# Editing a minibinder against a YfiR family protein

How do you bury a greasy surface without stranding the charges around it? That is the problem posed by this site on a YfiR family protein from Aestuariicella, where leucines and phenylalanines lie among arginines, lysines, asparagines and exposed backbone. The binder is an 88-residue helical miniprotein. Every structure and outcome below is computed rather than measured.

Target sequence: MQLNQLKSAFVLNIAKFVRWPDAQLQQRGDQLNLCYYQEDVLGAADDMIRGREVGGRRLQLERIGTPEGLSACDILLLSEAGAERMIKAPLVSRTTPVLVIADMTDHKSTGKVYPGVHVALVRRGNRIGFEINLTAANQAGLKFSSRLLQLARIVGEET

Starting binder: MSNEENNRIYAMMLLNMIRGAAKNIEELSRKLEEEPLSEEERKETVEEIIEAIQDYLNAGKMLLLLFEEGGAGDEEDVEWSDDARRRR

Computed backbone of the complex, before any changes:
């Protein structure tokens, strides 16, 4: 399986195990919106997950060019560079229930925490894994299934 | 589209985690046996082996649940992070 197809599988499966506040999803109709902000992290491999059902909703993929468009998002997928830029210029508040996923698989990475990132895709030796900043996710009102938490490393206990 | 494709995609992720952990275990075990490691490096290598074994077992357990229950998205027996705090 190609790396970006594998990353797409992780994104879909993470989304299946996340619960948003009801108020967030009431305005979405039957959709769940995955956003790219000014970059295309998964490329064509996101065809694998476009329109898939997540919690009774269809996953829609959106490209957002301005911060104002982010109000439509339920998931924000960033590169590591995008997450780094968010340190200086936050795109969403820490209490906004947008699941921020960062692709940090370009090099070996362990334990590094980016403010505003709830889930990081990382490399652990010969495998892709993911890390969850549970404190940050709770501040955003996002809940995770215990099944997902068993597959993740929990990070981000400082603040 | 059917939940079968979503379950296939989930199984693919779990199998990748299983195969990667197994490869890590094999490589780290060989390193421990064959390389001239300091005592601290040996301890760190064993810790990495333990972590890979845990990942292997957790992904394997989720794969078994997927095949027994017909889908990872059904939440009847699943705790959520906020709900777990309220129940003890």
């Amino acid at each position: 399986m190609q790396l970006n197809q594998l990353k797409s599988a992780f994104v879909l499966n993470i989304a299946k195990f996340v619960r948003w506040p009801d108020a967030q999803l009431q305005q979405r109709g039957d959709q769940l919106n995955l956003c790219y902000y000014q970059e295309d992290v998964l490329g064509a491999a996101d065809d694998m997950i476009r329109g898939r059902e997540v919690g009774g909703r269809r996953l829609q993929l959106e490209r957002i060019g301005t911060p104002e468009g982010l109000s439509a998002c339920d998931i924000l997928l960033l590169s590591e560079a995008g997450a780094e830029r968010m340190i200086k210029a936050p795109l969403v508040s820490r209490t906004t229930p947008v699941l921020v996923i960062a692709d940090m698989t370009d090099h070996k990475s362990t334990g590094k925490v980016y403010p505003g990132v709830h889930v990081a895709l990382v490399r652990r030796g010969n495998r892709i894994g993911f890390e969850i900043n549970l404190t940050a996710a709770n501040q955003a009102g996002l809940k995770f299934s215990s099944r997902l938490l068993q597959l993740a490393r929990i990070v981000g206990e400082e603040t | 589209m059917s939940n079968e494709e979503n379950n296939r995609i989930y199984a693919m992720m779990l199998l990748n985690m299983i195969r990667g952990a197994a490869k890590n275990i094999e490589e780290l075990s060989r390193k421990l046996e064959e390389e001239p490691l300091s005592e601290e490096e040996r301890k760190e290598t064993v810790e990495e082996i333990i972590e890979a074994i845990q990942d292997y077992l957790n992904a394997g357990k989720m794969l078994l649940l997927l095949f027994e229950e017909g889908g990872a998205g059904d939440e009847e027996d699943v705790e959520w992070s906020d709900d777990a705090r309220r129940r003890r």

Each mutant is made from, and compared with, the best design so far, which I call the working design. Edited residues belong to the binder, and the residues they touch belong to the target.

## N3Q/N24H

In the first helix, Asn3 grazes Glu53, while Asn24 hydrogen-bonds to Asn126 and the backbone of Arg124 and Asn126. N3Q/N24H seems to diminish predicted affinity. Gln3 finds no lasting partner, and His24 merely rests against Gly125. The lost hydrogen bonds are the likelier cause.

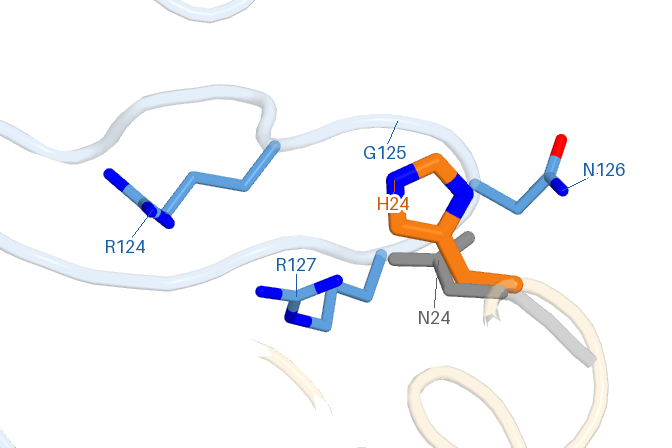
N24H beside the target's Arg124 to Arg127, with the old side chain gray, the new one orange and target residues blue. In every panel, a dashed line is a polar contact in that particular model; the text goes by what most predictions agree on, which may be fewer bonds.

## N7K/Y10R/E27K/V78T

Asn7 brushes Lys16, Tyr10 lies against Asn13 and Phe17, Glu27 hydrogen-bonds to Asn126, and Val78, in the loop, touches Arg147. These edits leave an about equally good binder in the prediction. Neither new lysine engages, Thr78 hydrogen-bonds to Arg147, and Arg10 lies along Asn13 and Lys16 despite the latter's like charge. Gains and losses may cancel.

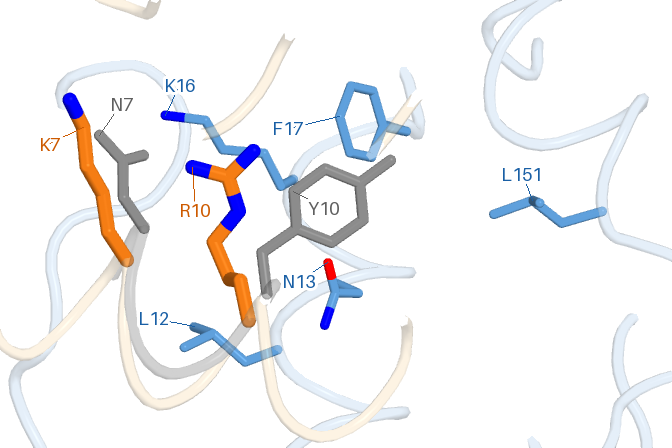
Y10R and N7K near the target's Asn13, Lys16 and Phe17.

## I9V/D55Q

Ile9 sits among Ala9, Leu12 and Met48, and Asp55, on the second helix, forms a salt bridge with Arg127. Predicted affinity falls relative to the working design. The shorter Val9 misses Met48, and neutral Gln55 gives up Arg127. Either loss could be responsible.

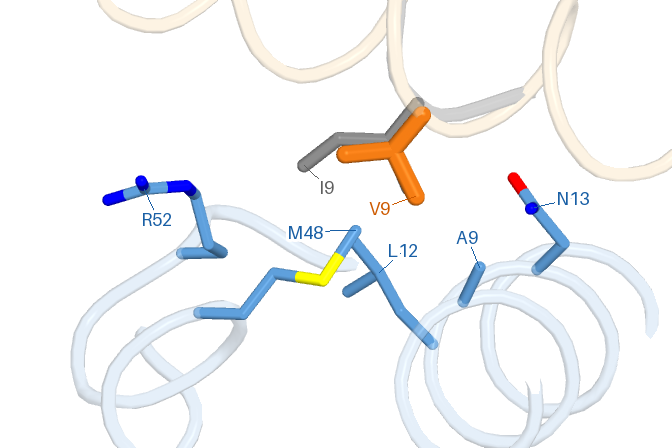
I9V with the target's Ala9, Leu12 and Met48.

## N6K/M13L/M17L/I18L

Asn6 touches Arg52 and hydrogen-bonds to the Glu53 backbone. Met13 meets Phe10 and Asn13, Met17 meets Phe10 and Leu151, and Ile18 has no regular partner. The likely effect is that modelled binding gets neither stronger nor weaker. The binder shifts, however: Lys6 reaches Met48 and the Arg50 backbone, Leu13 moves to Gln5, Leu6 and Met48, and Leu17 and Leu18 are unengaged. This says little about leucine in the original pose.

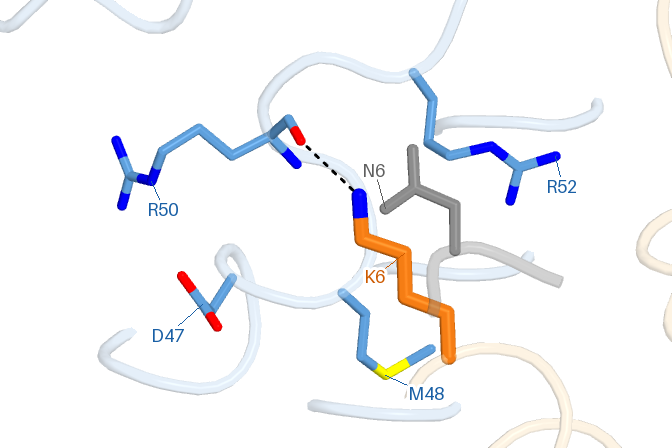
N6K near the target's Met48, Arg50 and Arg52, with the old binder laid onto the new pose.

## N24D/R85Y

Asn24 hydrogen-bonds to the turn around Asn126, and Arg85, in the third helix, skims Asn138. With N24D/R85Y in place, the binder is predicted to bind more tightly. Asp24 keeps its hydrogen bonds to Asn126 and adds a salt bridge with Arg127, whereas Tyr85 makes no consistent contact. Aspartate offers asparagine's shape plus a complementary charge, which probably explains the gain. Both edits enter the working design.

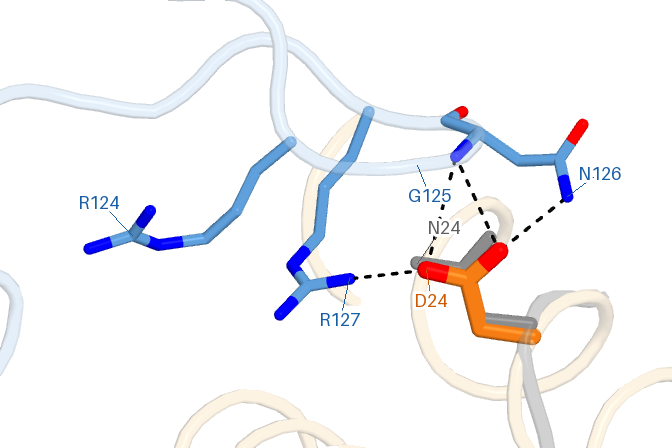
N24D with the target's Gly125, Asn126 and Arg127.

## Y10G/D24A/E27D/E75F

Tyr10 now covers Leu12, Asn13 and Lys16. Asp24 holds Asn126 and Arg127, Glu27 bonds to Asn126, and Glu75 grazes Lys16. Swapped into the working design, these edits severely impair predicted binding. Phe75 reaches Phe17 and Arg147, but Gly10 keeps almost no contact, and Ala24 and Asp27 disengage. Removing a large side chain and a polar anchor together plausibly outweighs the new contact, and glycine may also destabilize the helix.

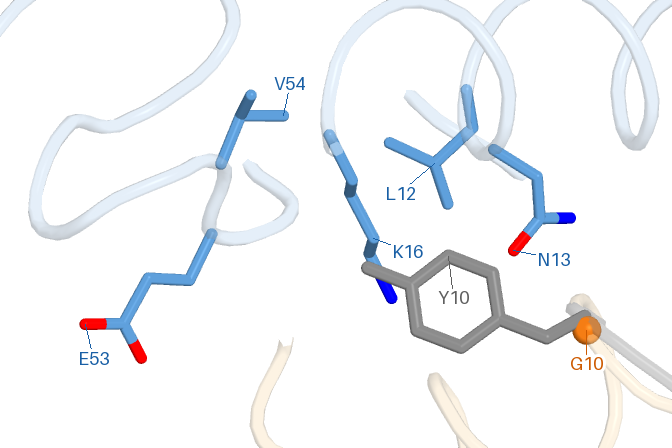
Y10G beside the target's Leu12, Asn13 and Lys16.

## Y10M/M13N

Tyr10 and Met13 flank the target's Asn13, with Met13 also against Phe10. Y10M/M13N seems to diminish predicted affinity sharply. The mutant cannot be placed reliably, so its contacts are unknown. A short polar asparagine may suit Phe10 poorly, but the edits cannot be separated.

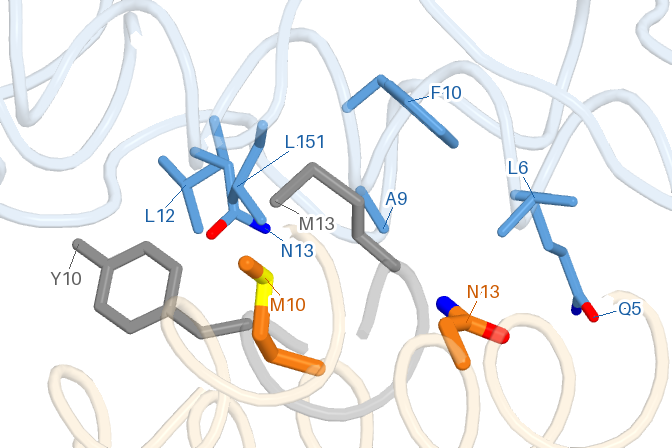
Y10M/M13N laid onto the earlier design's pose, near the target's Phe10, Leu12 and Asn13.

## A59W/M62W

On the second helix, Ala59 just reaches Leu151, and Met62 contacts Phe17, Arg147 and Leu151. The two tryptophans leave a weaker binder in the prediction. Trp59 touches Arg127 and Leu151, and Trp62 adds Asn13, but the binder's Met12 loses Gln5 and Ala9. The rings may be displacing the first helix; more contact need not mean a better fit.

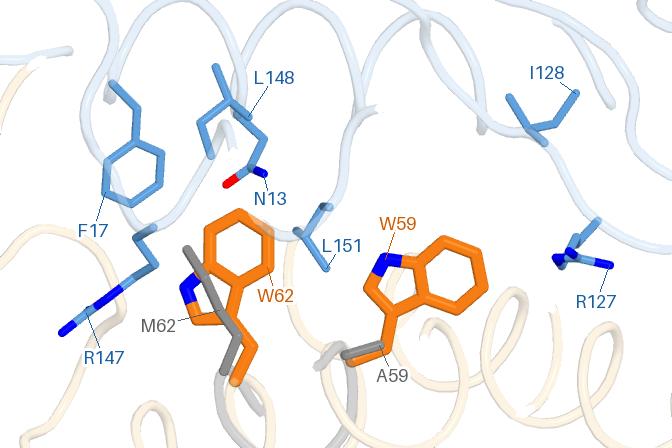
A59W/M62W among the target's Phe17, Arg127, Arg147 and Leu151.

## E5R/A72K

Glu5 forms a salt bridge with Arg52, and the backbone of Ala72, in the loop, hydrogen-bonds to Lys16. Predicted affinity is roughly retained. Arg5 still lies against Arg52, now with like charge, and Lys72 has no stable partner. Neither original bond appears essential.

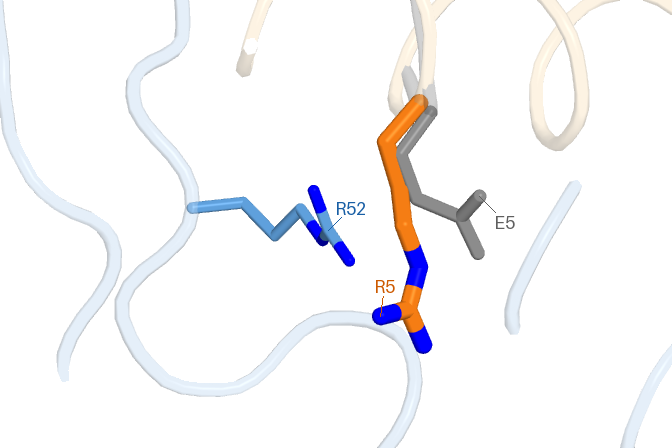
E5R next to the target's Arg52.

## N6D/N16H/E51D/V78M

Asn6 bonds to Arg52 and the Glu53 backbone, and Asn16 touches Leu6 and bonds to the Ile128 backbone. Glu51 pairs with Arg153, and Val78 meets Ser145 and Arg147. The likely effect is that modelled binding gets stronger.

Asp6 forms salt bridges with Lys16 and Arg52. His16 keeps the backbone bond while its ring also reaches Phe10, Arg127 and Ile128. Asp51 trades its salt bridge for a backbone hydrogen bond to Arg153, and Met78 finds Phe17. Charge pairing and fuller packing could both contribute. All four edits are carried forward.

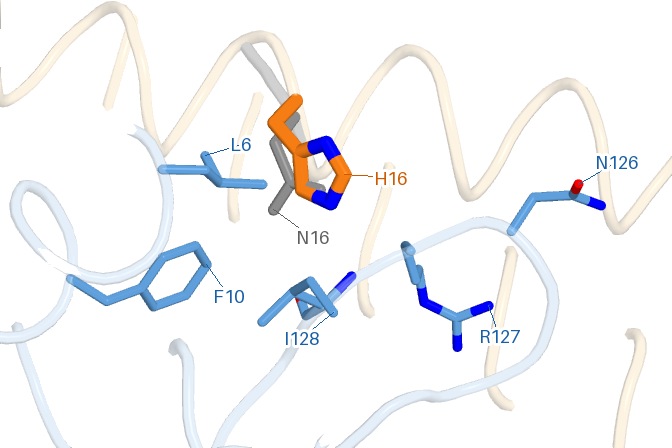
N16H among the target's Leu6, Phe10, Arg127 and Ile128.

## H16L/L65V

His16 lies between Leu6, Phe10, Arg127 and Ile128, and Leu65 leans on Arg147. With H16L/L65V, the binder is expected to bind more loosely. Leu16 retains only Leu6, and Val65 hardly reaches Arg147. Leucine's side chain cannot hydrogen-bond, so hydrophobicity alone may not suffice here.

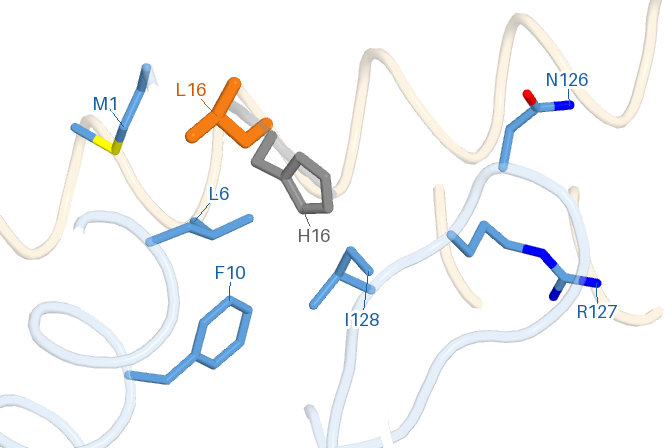
H16L near the target's Leu6, Phe10 and Ile128.

## H16W/M17V

His16 bonds to the Ile128 backbone, and its neighbor Met17 spans Phe10 and Leu151. Swapped into the working design, the pair greatly impairs predicted binding. Trp16 turns toward Met1, Gln2 and Leu6, while Val17 makes only glancing contacts. Tryptophan is probably too large for histidine's niche, and valine too short to replace methionine.

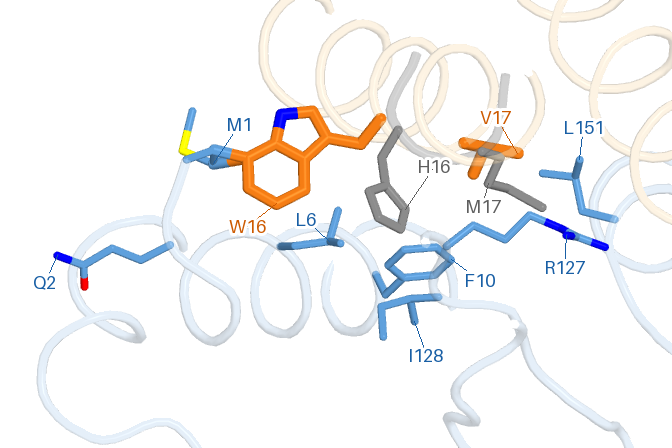
H16W/M17V with the target's Met1, Leu6, Phe10, Ile128 and Leu151.

## L14A/M17A/A52P/E69K

Leu14 and Met17 both cover Leu151, Ala52 grazes Arg127, and Glu69 pairs with Arg147. The set seems to diminish predicted affinity. Both new alanines lose Leu151, Pro52 remains peripheral, and Lys69 abandons Arg147. Lost hydrophobic contact, charge reversal and a proline within a helix are all plausible costs.

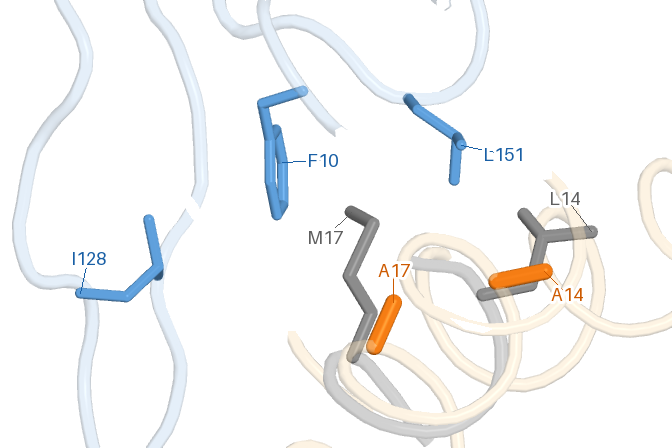
L14A and M17A facing the target's Phe10, Ile128 and Leu151.

## I9F/H16S/M17L/K23E

Ile9 contacts Ala9 and Leu12, His16 and Met17 share Phe10, and Lys23 rests on Asn126. These edits leave a weaker binder in the prediction. Phe9 trades Ala9 for Met48 and Arg52, and Glu23 stays on Asn126. Ser16 keeps only Leu6 and Leu17 only Phe10, so I suspect the thinner contact at these two positions.

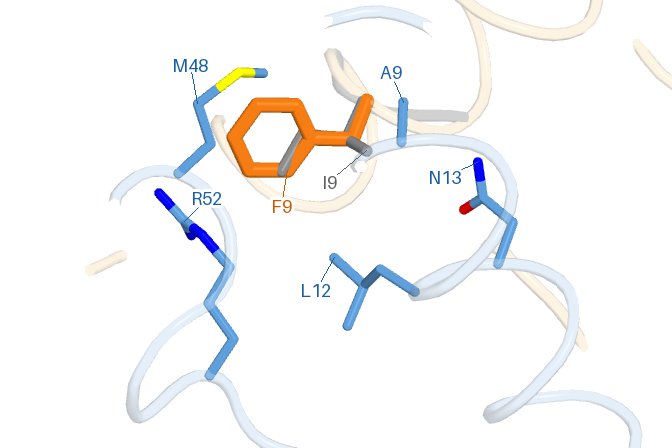
I9F among the target's Ala9, Leu12, Met48 and Arg52.

## A72I/G73P

In the loop, Ala72 and Gly73 now make only faint contact with Arg147. Predicted affinity improves over the working design. Ile72 settles against Lys16 and Phe17, Pro73 meets Arg147, and the binder's Glu75 gains Arg19. Isoleucine offers a nonpolar surface that the earlier lysine did not put to use, and proline may stiffen the loop. Both edits are kept.

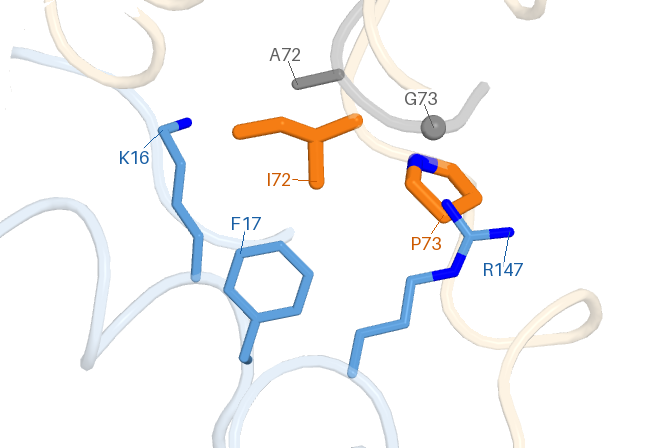
A72I/G73P with the target's Lys16, Phe17 and Arg147.

## E5Y/G20T

Glu5 lies against Arg52, and Gly20 skirts Asn126 and Arg127. The likely effect is that modelled binding stays about the same. Tyr5 keeps Arg52 and bonds to the Met48 backbone, and Thr20 contacts Asn126 and Arg127. The binder's His16 loses Phe10, however, which may offset the additions. Neither edit is kept.

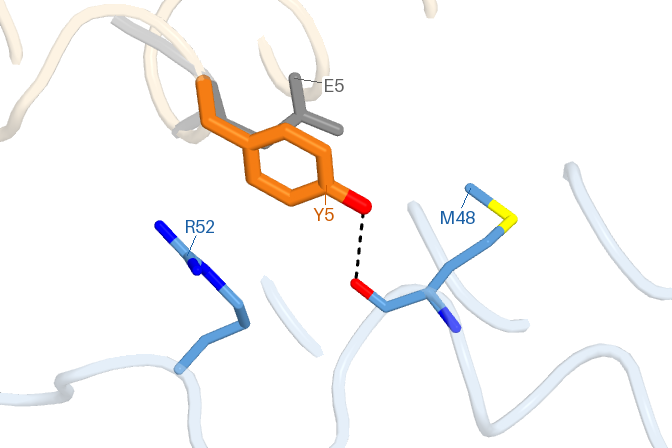
E5Y beside the target's Met48 and Arg52.

## H16E/M17Y

His16 holds the Ile128 backbone and Phe10, while Met17 touches Phe10 and Leu151. With H16E/M17Y, the binder is predicted to bind more loosely. Glu16 swings toward Met1, and Tyr17 contacts Arg127 and Ile128 and bonds to Arg124. Both leave Phe10, and the binder's Leu14 loses Leu151, so the new polar bonds apparently do not repay the lost packing.

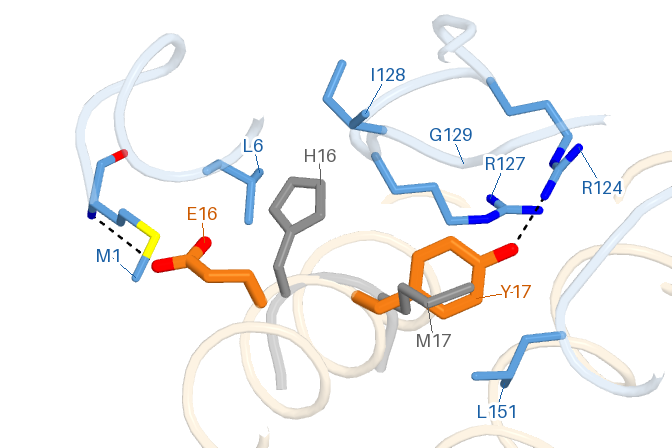
H16E/M17Y near the target's Met1, Arg124, Arg127 and Ile128.

## What this target wants

The best design combines N24D/R85Y, N6D/N16H/E51D/V78M and A72I/G73P. It is predicted to bind far better than the start, with a confidently modelled interface.

Best design: MSNEEDNRIYAMMLLHMIRGAAKDIEELSRKLEEEPLSEEERKETVEEIIDAIQDYLNAGKMLLLLFEEGGIPDEEDMEWSDDAYRRR

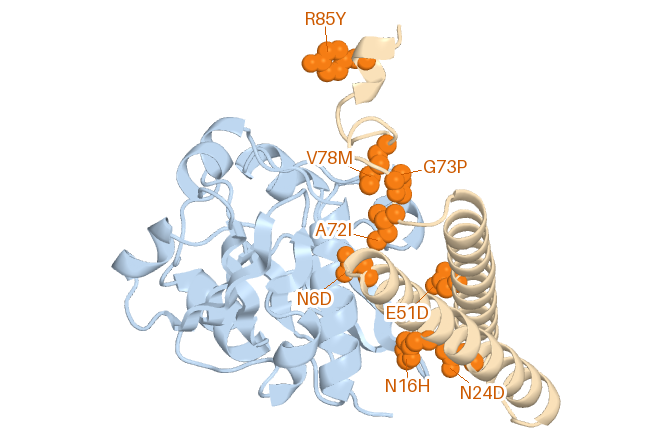
The whole final complex, with the target pale blue, the binder pale orange and side chains that differ from the start as orange spheres.

Because edits always came in groups, preferences at single positions are inferences. The predictions favor a nonpolar center, with the binder's Ile9 on the target's Ala9 and Leu12, and its Met13, Leu14, Met17 and Met62 over the target's Phe10 and Leu151. Binder position 10 appears to need a large side chain with a polar tip, such as tyrosine or arginine. At 16, histidine combines packing with a hydrogen bond to the target's Ile128 backbone, and every mutant replacing it fares worse.

Around that center, the predictions favor binder acids facing target bases: Asp6 toward Lys16 and Arg52, Asp24 and Asp55 toward Arg127, and Glu69 toward Arg147. Position 5 is more forgiving.

In the loop, they favor nonpolar Ile72 and Met78 against the target's Phe17, and Pro73 against Arg147. The binder's Trp80 also covers Phe17, and its Glu79 and Ser81 pair backbone to backbone with the target's Ser146 and Phe144, though these three positions remain untested.

The predictions argue against shrinking the central side chains, crowding in tryptophans at 16 or at 59 and 62, and giving up the hydrogen bonds at 24.